# Designing a minibinder against a DinB family protein

The target is a DinB family protein from Bacillales.

Target sequence: MSNALLSTAKSVRQMVIQQIQSISEELFDVQPDQFNNTIRWNVGHIAFINEYFLSLALPIEFNLPDNYAQLFNTGTKPSDWNDIPPTKEQLIQNLSSQLASFSDIPSSVFDQQMHPPIELGPLKFETFEEVFNFATVHETMHFATISCLLKVLQYQKV

Starting minibinder: MSRKEFIEEMLKEFFEKYKDQLPYIEEEDVGEGLYIAISLLFAEYDSGNITEEEAKEIFKIAMNF

Computed backbone of the complex, before any changes:
Amino acid sequence: MSNALLSTAKSVRQMVIQQIQSISEELFDVQPDQFNNTIRWNVGHIAFINEYFLSLALPIEFNLPDNYAQLFNTGTKPSDWNDIPPTKEQLIQNLSSQLASFSDIPSSVFDQQMHPPIELGPLKFETFEEVFNFATVHETMHFATISCLLKVLQYQKV
Amino acid sequence: MSRKEFIEEMLKEFFEKYKDQLPYIEEEDVGEGLYIAISLLFAEYDSGNITEEEAKEIFKIAMNF
Repeated sequence: MSNALLSTAKSVRQMVIQQIQSISEELFDVQPDQFNNTIRWNVGHIAFINEYFLSLALPIEFNLPDNYAQLFNTGTKPSDWNDIPPTKEQLIQNLSSQLASFSDIPSSVFDQQMHPPIELGPLKFETFEEVFNFATVHETMHFATISCLLKVLQYQKV
Repeated sequence: MSRKEFIEEMLKEFFEKYKDQLPYIEEEDVGEGLYIAISLLFAEYDSGNITEEEAKEIFKIAMNF
């Protein structure tokens, strides 16, 4: 179970990094009228939320810059930014460092109880495995949003 | 429910959220990421770890988080 979950998380992150590498930086801040955010926001949000959940569950250092919370946390948006966001290259480095850290997660941790359990609305995550699975599902939602943003940006290039 | 039915229901949830924002986005445009998310939730549901209702709730919260 835990090996399959970890393997999936690694594969998802590799796909995200590969997609981000292919997107020119000029597109990162183009915000279509249909969206309240951008490619840059979605990439930073993936990095921030993954680090946040892992830092709650594991004795790891939070290694993202201090301003990522105010740039990328749930409920933020690019139109409210009052600080300089990271570059595409910085974001790729953040994502790559997290991918490398996945290999350092001991398999024994996945059954570990959360103290306290993590609550998101009606959801209650009692084990690290549950939190880690949610982080992967969440990442793939924002990966899909980036794909939708790209499609809209390409269509509007008329 | 079958894997196919589960996938169709989750895709419906995703497009319902974005229907007014993404009028020219089609099912094939959402990429592999969404299918992976749905597959992870189906595996938990099919193994009996979560109910159908719990899977939908996880999907909605993840989509809005």

All structures here are modeled, and every effect on binding is a prediction drawn from them, not a measurement.

## Helix 3 and the loop after helix 1

The first variant changes binder Met63 to Glu in helix 3. It is predicted to bind less strongly than the starting design, which remains the reference. Both side chains lie against target Met141, so the contact survives, but a carboxylate is probably a poor neighbor for this nonpolar residue.

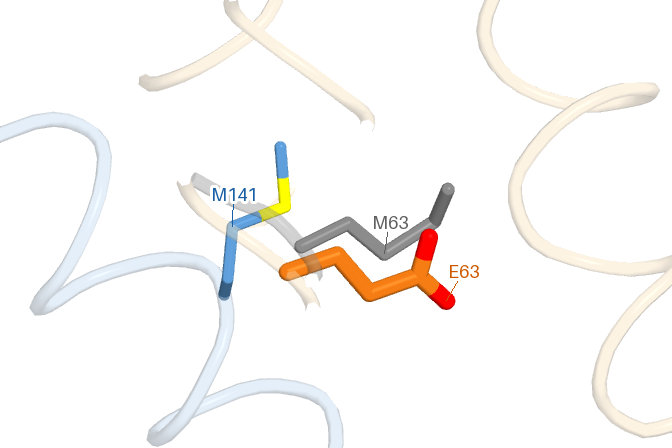
Met63 to Glu beside target Met141, with the old side chain gray, the new one orange and the target's residues blue. Dashes in these pictures mark polar contacts in a single prediction; only those that persist from model to model count as bonds in the text.

The next variant combines Ile25 to Leu, in the loop after helix 1, with Glu44 to Gln in helix 2. Its predicted affinity roughly equals that of the reference, and neither substitution is kept. Leu25 retains target Cys148 but trades Val152 for Lys151. Gln44 hydrogen-bonds to target Asn133, where Glu had no steady partner, yet this brings no evident net gain.

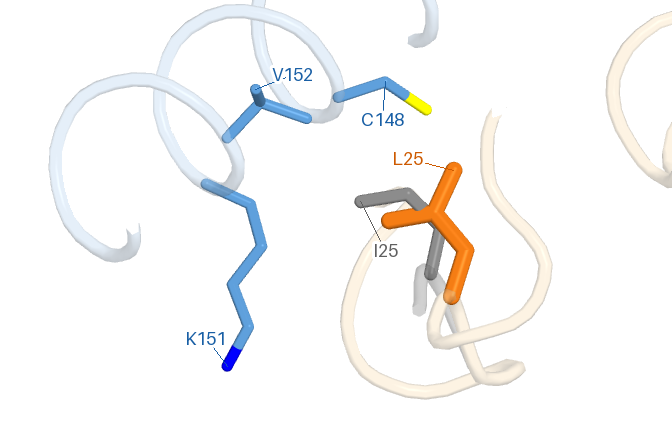
Ile25 to Leu, with target Cys148, Lys151 and Val152.

## Helix 2

After Gly33 to Gln and Ala37 to Gln, both in helix 2, the modeled interface is far less stable, and the pair is dropped. Gly33 originally grazes target Thr140 and Phe143, while Ala37 rests on Val137 and Thr140. The variant cannot be placed reliably on the target. This face of the helix may lie too close for long side chains, though either substitution could be responsible.

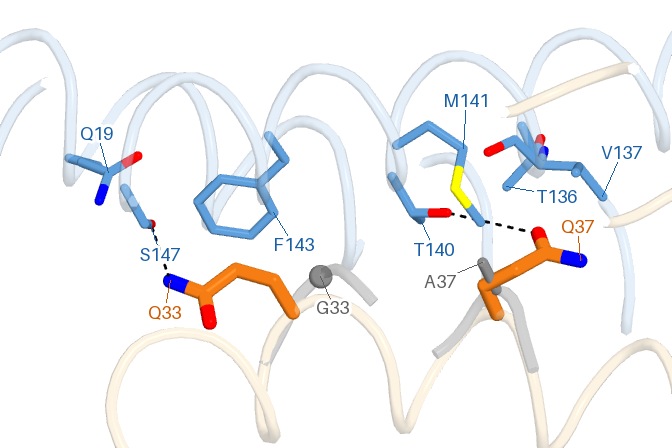
Gly33 to Gln and Ala37 to Gln, with target residues including Val137, Thr140, Met141 and Phe143.

With Glu44 to Arg, farther along helix 2, the variant is predicted to bind more strongly and becomes the reference. Glu44 has no lasting target contact, whereas Arg44 forms a salt bridge with target Glu130 and leans against Asn133. A long, positive side chain appears to suit this acidic neighbor, offering a charge pairing that the earlier Gln could not.

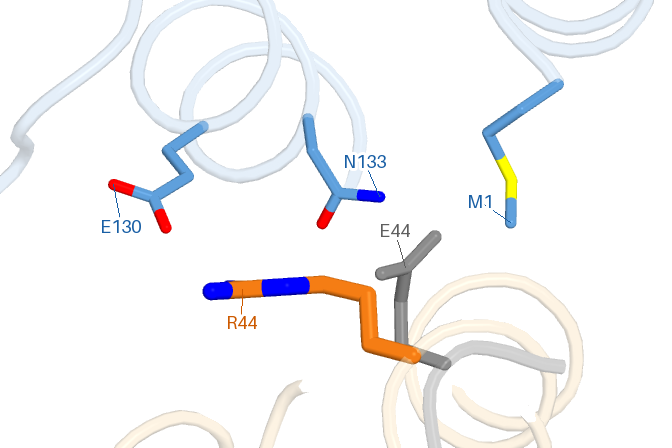
Glu44 to Arg, with target Met1, Glu130 and Asn133.

## The C-terminal end and the approach to helix 2

Val30 to Ile, in the loop before helix 2, comes with Ala62 to Gln in helix 3 and Phe65 to Asn at the C-terminus. The predicted affinity falls far below that of the reference, and all are discarded. Ile30, like Val, only skims the target. Gln62 hydrogen-bonds to the backbone of target Phe134 and reaches Val137, His138 and Met141. Asn65 makes hydrogen bonds but gives up the ring's contacts with target Ile49, Phe53, Leu120 and His138. Emptying that largely hydrophobic pocket is a plausible cost, although crowding at position 62 may contribute.

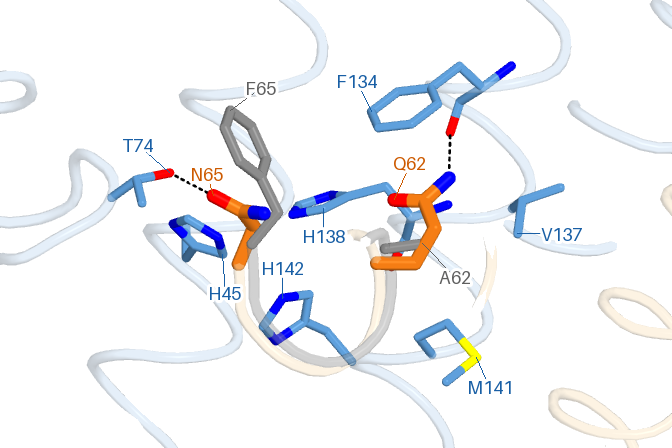
Phe65 to Asn and Ala62 to Gln, with target residues including His45, Thr74, Phe134 and His138.

Glu32 to Pro in helix 2, together with Ala62 to Ile, gives a far less stable modeled interface and is not retained. Pro32 keeps target Met15 and adds Phe143. Ile62 extends beyond target Phe134 to Val137, His138 and Met141, while binder Ile61 loses Phe134. More contact need not mean a better fit: the branched side chain may wedge the surfaces apart, or proline may disturb its helix.

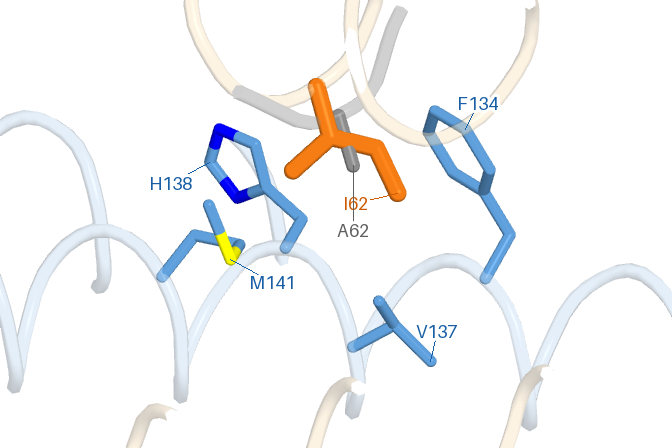
Ala62 to Ile, with target Phe134, Val137, His138 and Met141.

The Val30 to Arg variant is predicted to bind far less strongly, so Val stays. Val30 only brushes target Ala144, Ser147 and Cys148, and Arg30 finds no steady partner. Binder Phe65 also loses its packing against target Thr74. These modest changes do not explain so large an effect.

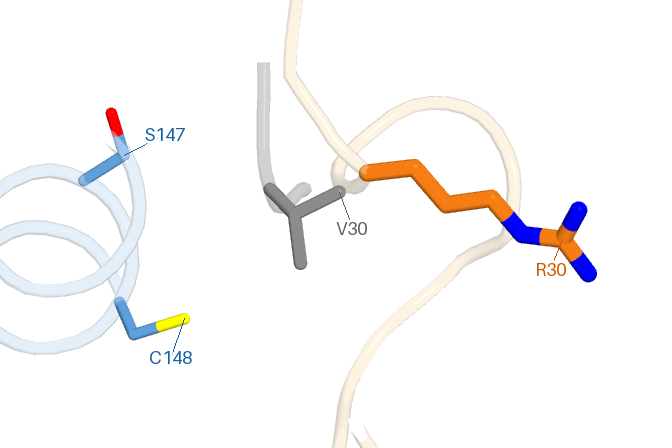
Val30 to Arg, with target Ser147 and Cys148.

## The hydrophobic faces of helices 2 and 3

The affinity predicted for Leu40 to Ala in helix 2, paired with Phe59 to Leu in helix 3, trails that of the reference, which stands. Leu40 covers target Thr8, Thr136 and Val137, but Ala40 scarcely reaches Asn133, and binder Ile36 loses target Val12 and Thr140. Leu59 preserves the contact with target Met141. Lost bulk at position 40 is the likelier cause, though it is not tested alone.

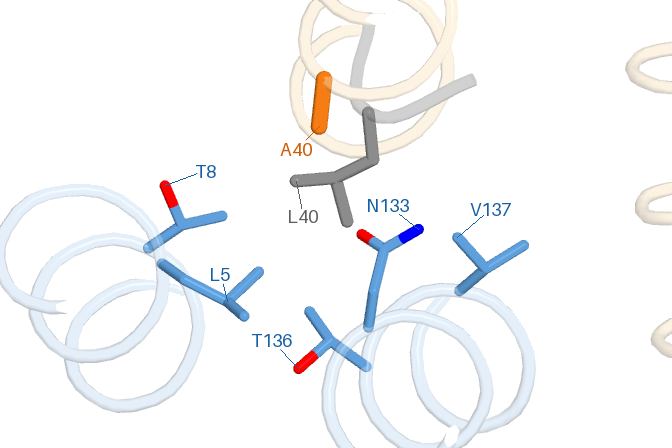
Leu40 to Ala, with target Leu5, Thr8, Asn133, Thr136 and Val137.

After Phe59 to Lys, the interface is predicted to be far less stable, and Phe is retained. Phe59 lies against target Met141, whereas the Lys variant has no dependable modeled placement. A charge here probably disrupts hydrophobic packing, whether against the target or within the binder.

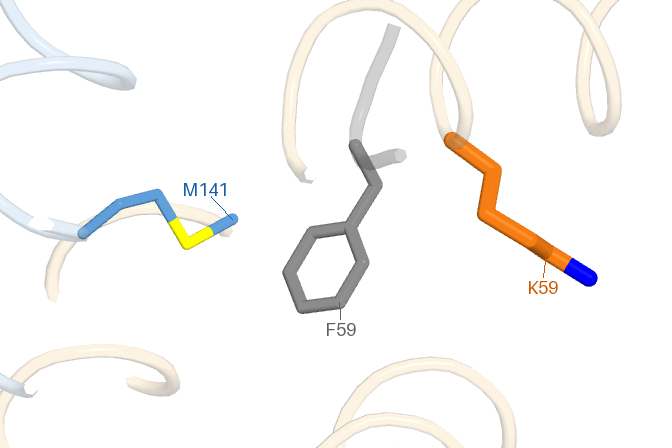
Phe59 to Lys, laid onto the earlier design's pose beside target Met141.

With Ile61 to Val in helix 3, predicted binding is about as strong as before, and the reference is unchanged. Val61 touches the same target residues as Ile: Leu120, Pro122, Leu123 and Phe134. This nonpolar patch seems to tolerate a slightly smaller side chain.

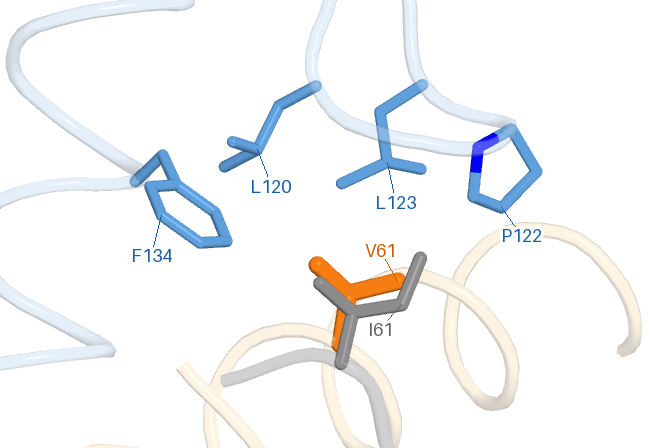
Ile61 to Val, with target Leu120, Pro122, Leu123 and Phe134.

## The two ends of the interface

Tyr24 to Val, in the loop after helix 1, accompanies Ile58 to Leu in helix 3 and Phe65 to Met. The predicted affinity exceeds that of the reference, and all three are carried forward. Val24 keeps target Val152 and Tyr155 and gains a backbone hydrogen bond to Lys151. Leu58 adds target Phe125 to Leu123 and Phe134. Met65 preserves the backbone hydrogen bonds to target His45 and Thr74, still occupies the pocket at Ile49, Phe53, Leu120 and His138, and now reaches Phe134. Flexible nonpolar side chains may fit this region well, but no single substitution can be credited.

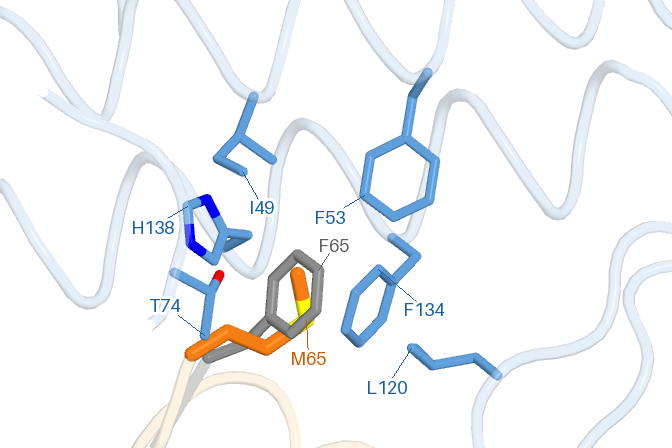
Phe65 to Met, with target Ile49, Phe53, Thr74, Leu120, Phe134 and His138.

With Gln21 to Ala in helix 1 and Met63 to Leu, the modeled interface is more stable, and this variant becomes the reference. Ala21 touches target Phe35 as well as Gln34, and Leu63 settles against target Met141, which Met63 only grazes at this stage. Binder Asp20 gains target Gln34, and the Gly33 backbone hydrogen-bonds to target Thr140. A closer approach by helix 1 and firmer nonpolar contact from helix 3 could both contribute.

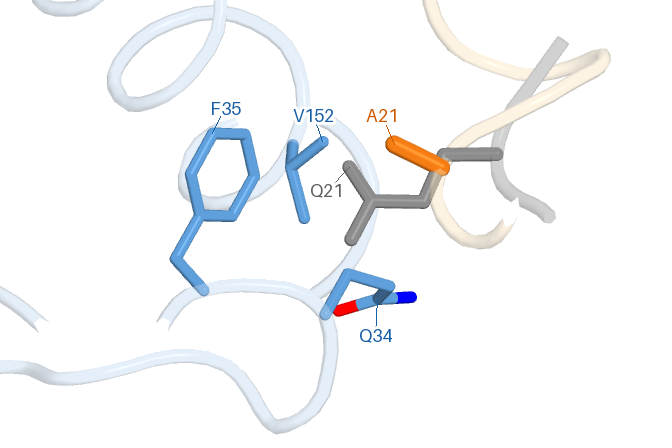
Gln21 to Ala, with target Gln34, Phe35 and Val152.

## The middle of the interface

The variant carrying Ala37 to Val and Leu40 to Ile is predicted to bind about as strongly as the reference and is not adopted. Position 37 shifts from target Val137 to Thr140 and Met141, while Ile40 keeps Thr8 and Val137 but loses Thr136. The Gly33 hydrogen bond disappears. Modest nonpolar exchanges seem to rearrange this surface without improving it.

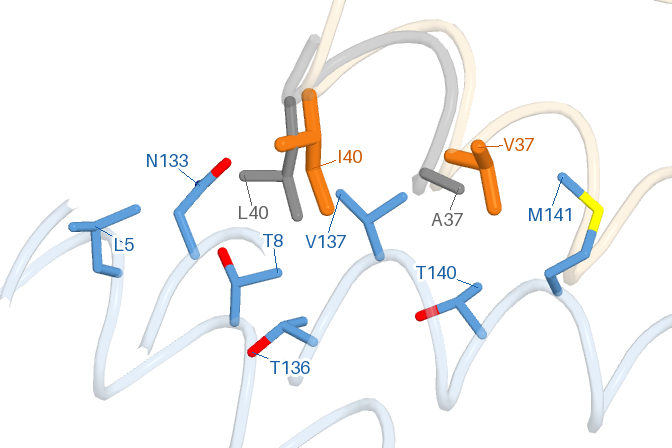
Leu40 to Ile and Ala37 to Val, with target residues including Thr8, Thr136, Val137, Thr140 and Met141.

Combining Tyr18 to Phe in helix 1, Leu40 to Val and Ala62 to Arg puts predicted affinity far below the reference, and none is kept. Phe18 still touches target Phe35 and Thr145 but lacks the hydroxyl that hydrogen-bonds to Thr145. Val40, like Ala earlier, loses target Thr8, Thr136 and Val137. Arg62 brings bulk and charge against target Phe134, Val137 and Met141. Any of these could be costly.

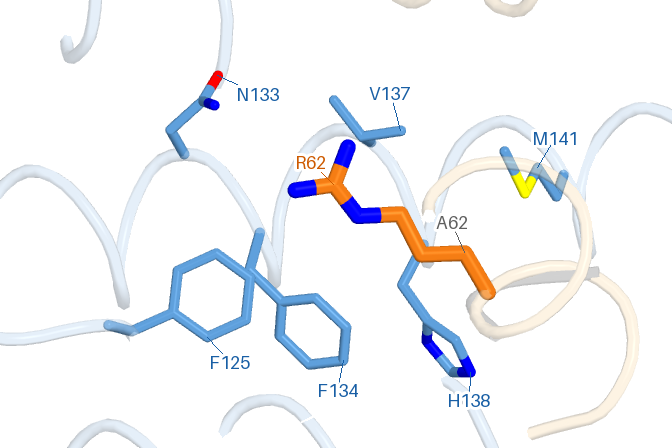
Ala62 to Arg, with target residues including Phe134, Val137, His138 and Met141.

After Ile61 to Leu, the modeled interface is about as stable as before, so Ile stays. Both side chains meet target Leu120, Leu123 and Phe134. Taken with the Val variant, this suggests that the exact aliphatic shape matters little here.

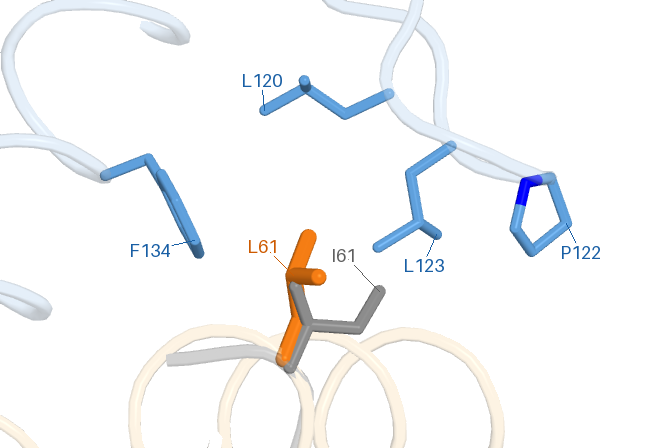
Ile61 to Leu, with target Leu120, Pro122, Leu123 and Phe134.

## Helix 1 and the loops

With Asp20 to Glu in helix 1 and Val24 to Ile, the variant is expected to bind about as strongly as the reference, which stands. Glu20 still touches target Gln34. Ile24 retains target Val152, Tyr155 and the backbone hydrogen bond to Lys151. Each substitution adds a carbon without finding a new partner.

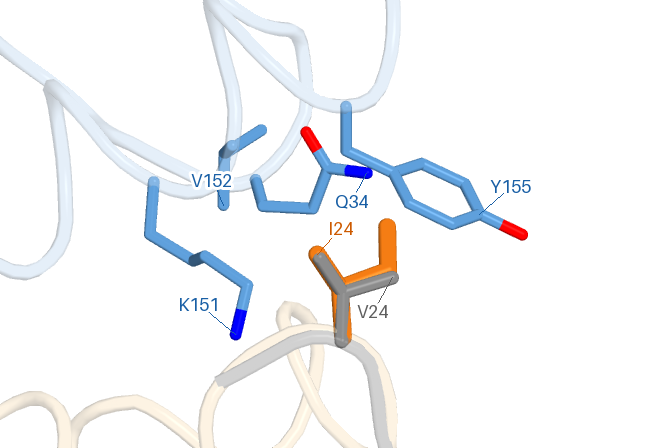
Val24 to Ile, with target Gln34, Lys151, Val152 and Tyr155.

Ala21 to Val and Val24 to Tyr come with Asn49 to Lys, in the loop after helix 2. The predicted affinity trails that of the reference, and the set is dropped. Val21 adds target Val152, and Lys49 forms a salt bridge with target Glu129, where Asn only skimmed Glu130. However, Tyr24 loses the backbone hydrogen bond to target Lys151, and binder Asp20 and Gly33 lose their links to target Gln34 and Thr140. Extra bulk at positions 21 and 24 may undo the close fit.

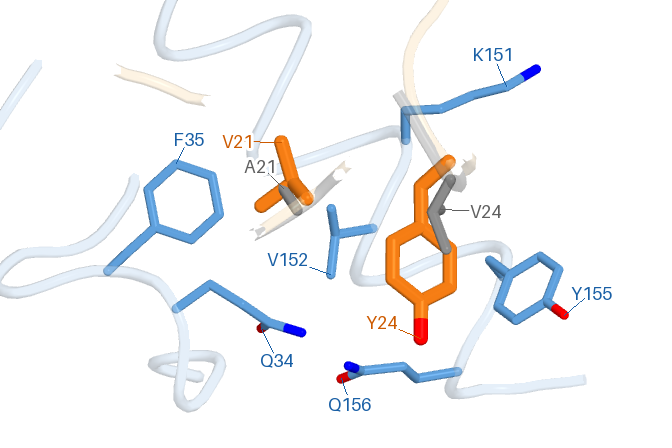
Val24 to Tyr and Ala21 to Val, with target residues including Gln34, Phe35, Lys151, Val152 and Tyr155.

Phe14 to Arg in helix 1, Asp29 to Leu in the following loop and Ala37 to Ser together make the modeled interface far less stable, and all are discarded. In the reference, Phe14 covers target Ala144 and Cys148, Asp29 forms a salt bridge with Lys151, and Ala37 meets Val137. The variant has no trustworthy placement. It puts polar groups at nonpolar contacts and removes a charge pair, but these effects cannot be separated.

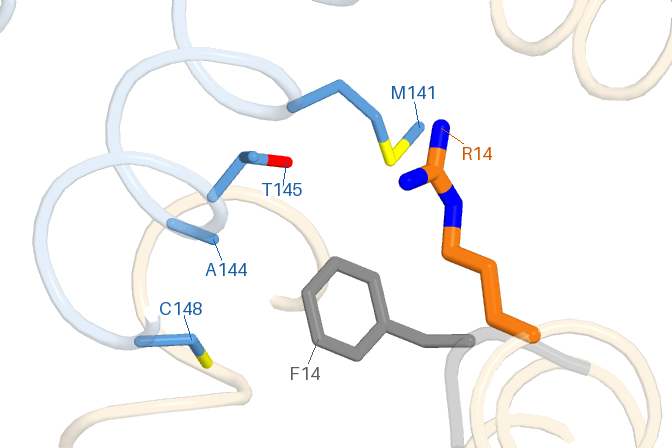
Phe14 to Arg, laid onto the earlier design's pose, with target Met141, Ala144, Thr145 and Cys148.

With Glu26 to Arg in the same loop, predicted binding is about unchanged, and Glu stays. Glu26 only grazes target Lys151, and Arg26 has no steady contact. The charge at this peripheral position seems to matter little.

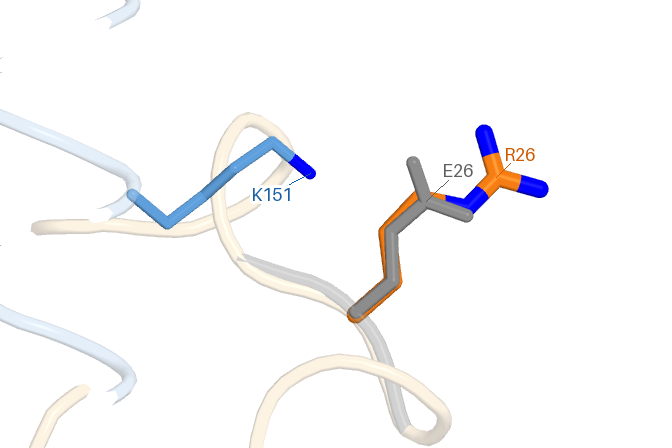
Glu26 to Arg, with target Lys151.

## What the target asks of a binder

The best design carries Gln21 to Ala, Tyr24 to Val, Glu44 to Arg, Ile58 to Leu, Met63 to Leu and Phe65 to Met. It is predicted to bind far more strongly than the starting design, with a confidently modeled interface.

Final sequence: MSRKEFIEEMLKEFFEKYKDALPVIEEEDVGEGLYIAISLLFARYDSGNITEEEAKELFKIALNM

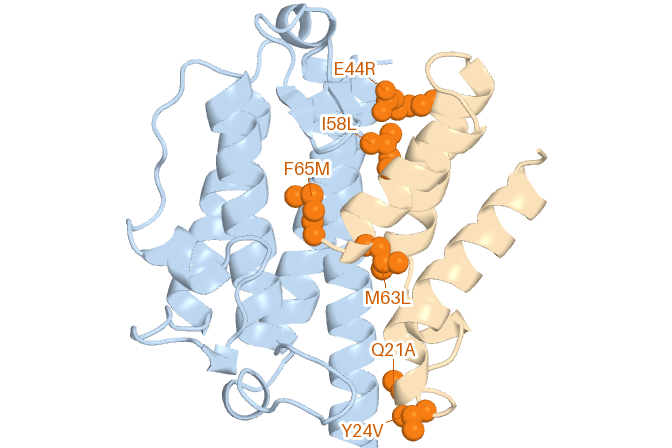
The final complex, with the target pale blue, the binder pale orange and side chains that differ from the start as orange spheres.

The predictions favor a largely nonpolar face along the target helix running from Phe134 to Tyr155. Binder Phe14 covers target Ala144 and Cys148, while Phe59 and Leu63 meet Met141. Binder position 40 appears to need the bulk of Leu or Ile to reach target Thr8 and Val137. Leu58, an aliphatic residue at 61 and Met65 cover the patch around target Leu120, Leu123 and Phe134, with Met65 extending to Ile49 and Phe53.

Small residues appear to suit binder positions 21, 33, 37 and 62, and Val or Ile suits position 24, although this evidence comes from combined substitutions. Among polar contacts, binder Arg44 opposite target Glu130 has the clearest support. The favored design also pairs Asp29 with target Lys151 and Tyr18 with target Thr145.

The predictions most directly disfavor Arg at binder position 30, Lys at 59 and Glu at 63. Less directly, they argue against enlarging Ala62, shrinking Leu40, placing Gln at both 33 and 37, or making the nonpolar side chains at 14 and 65 polar.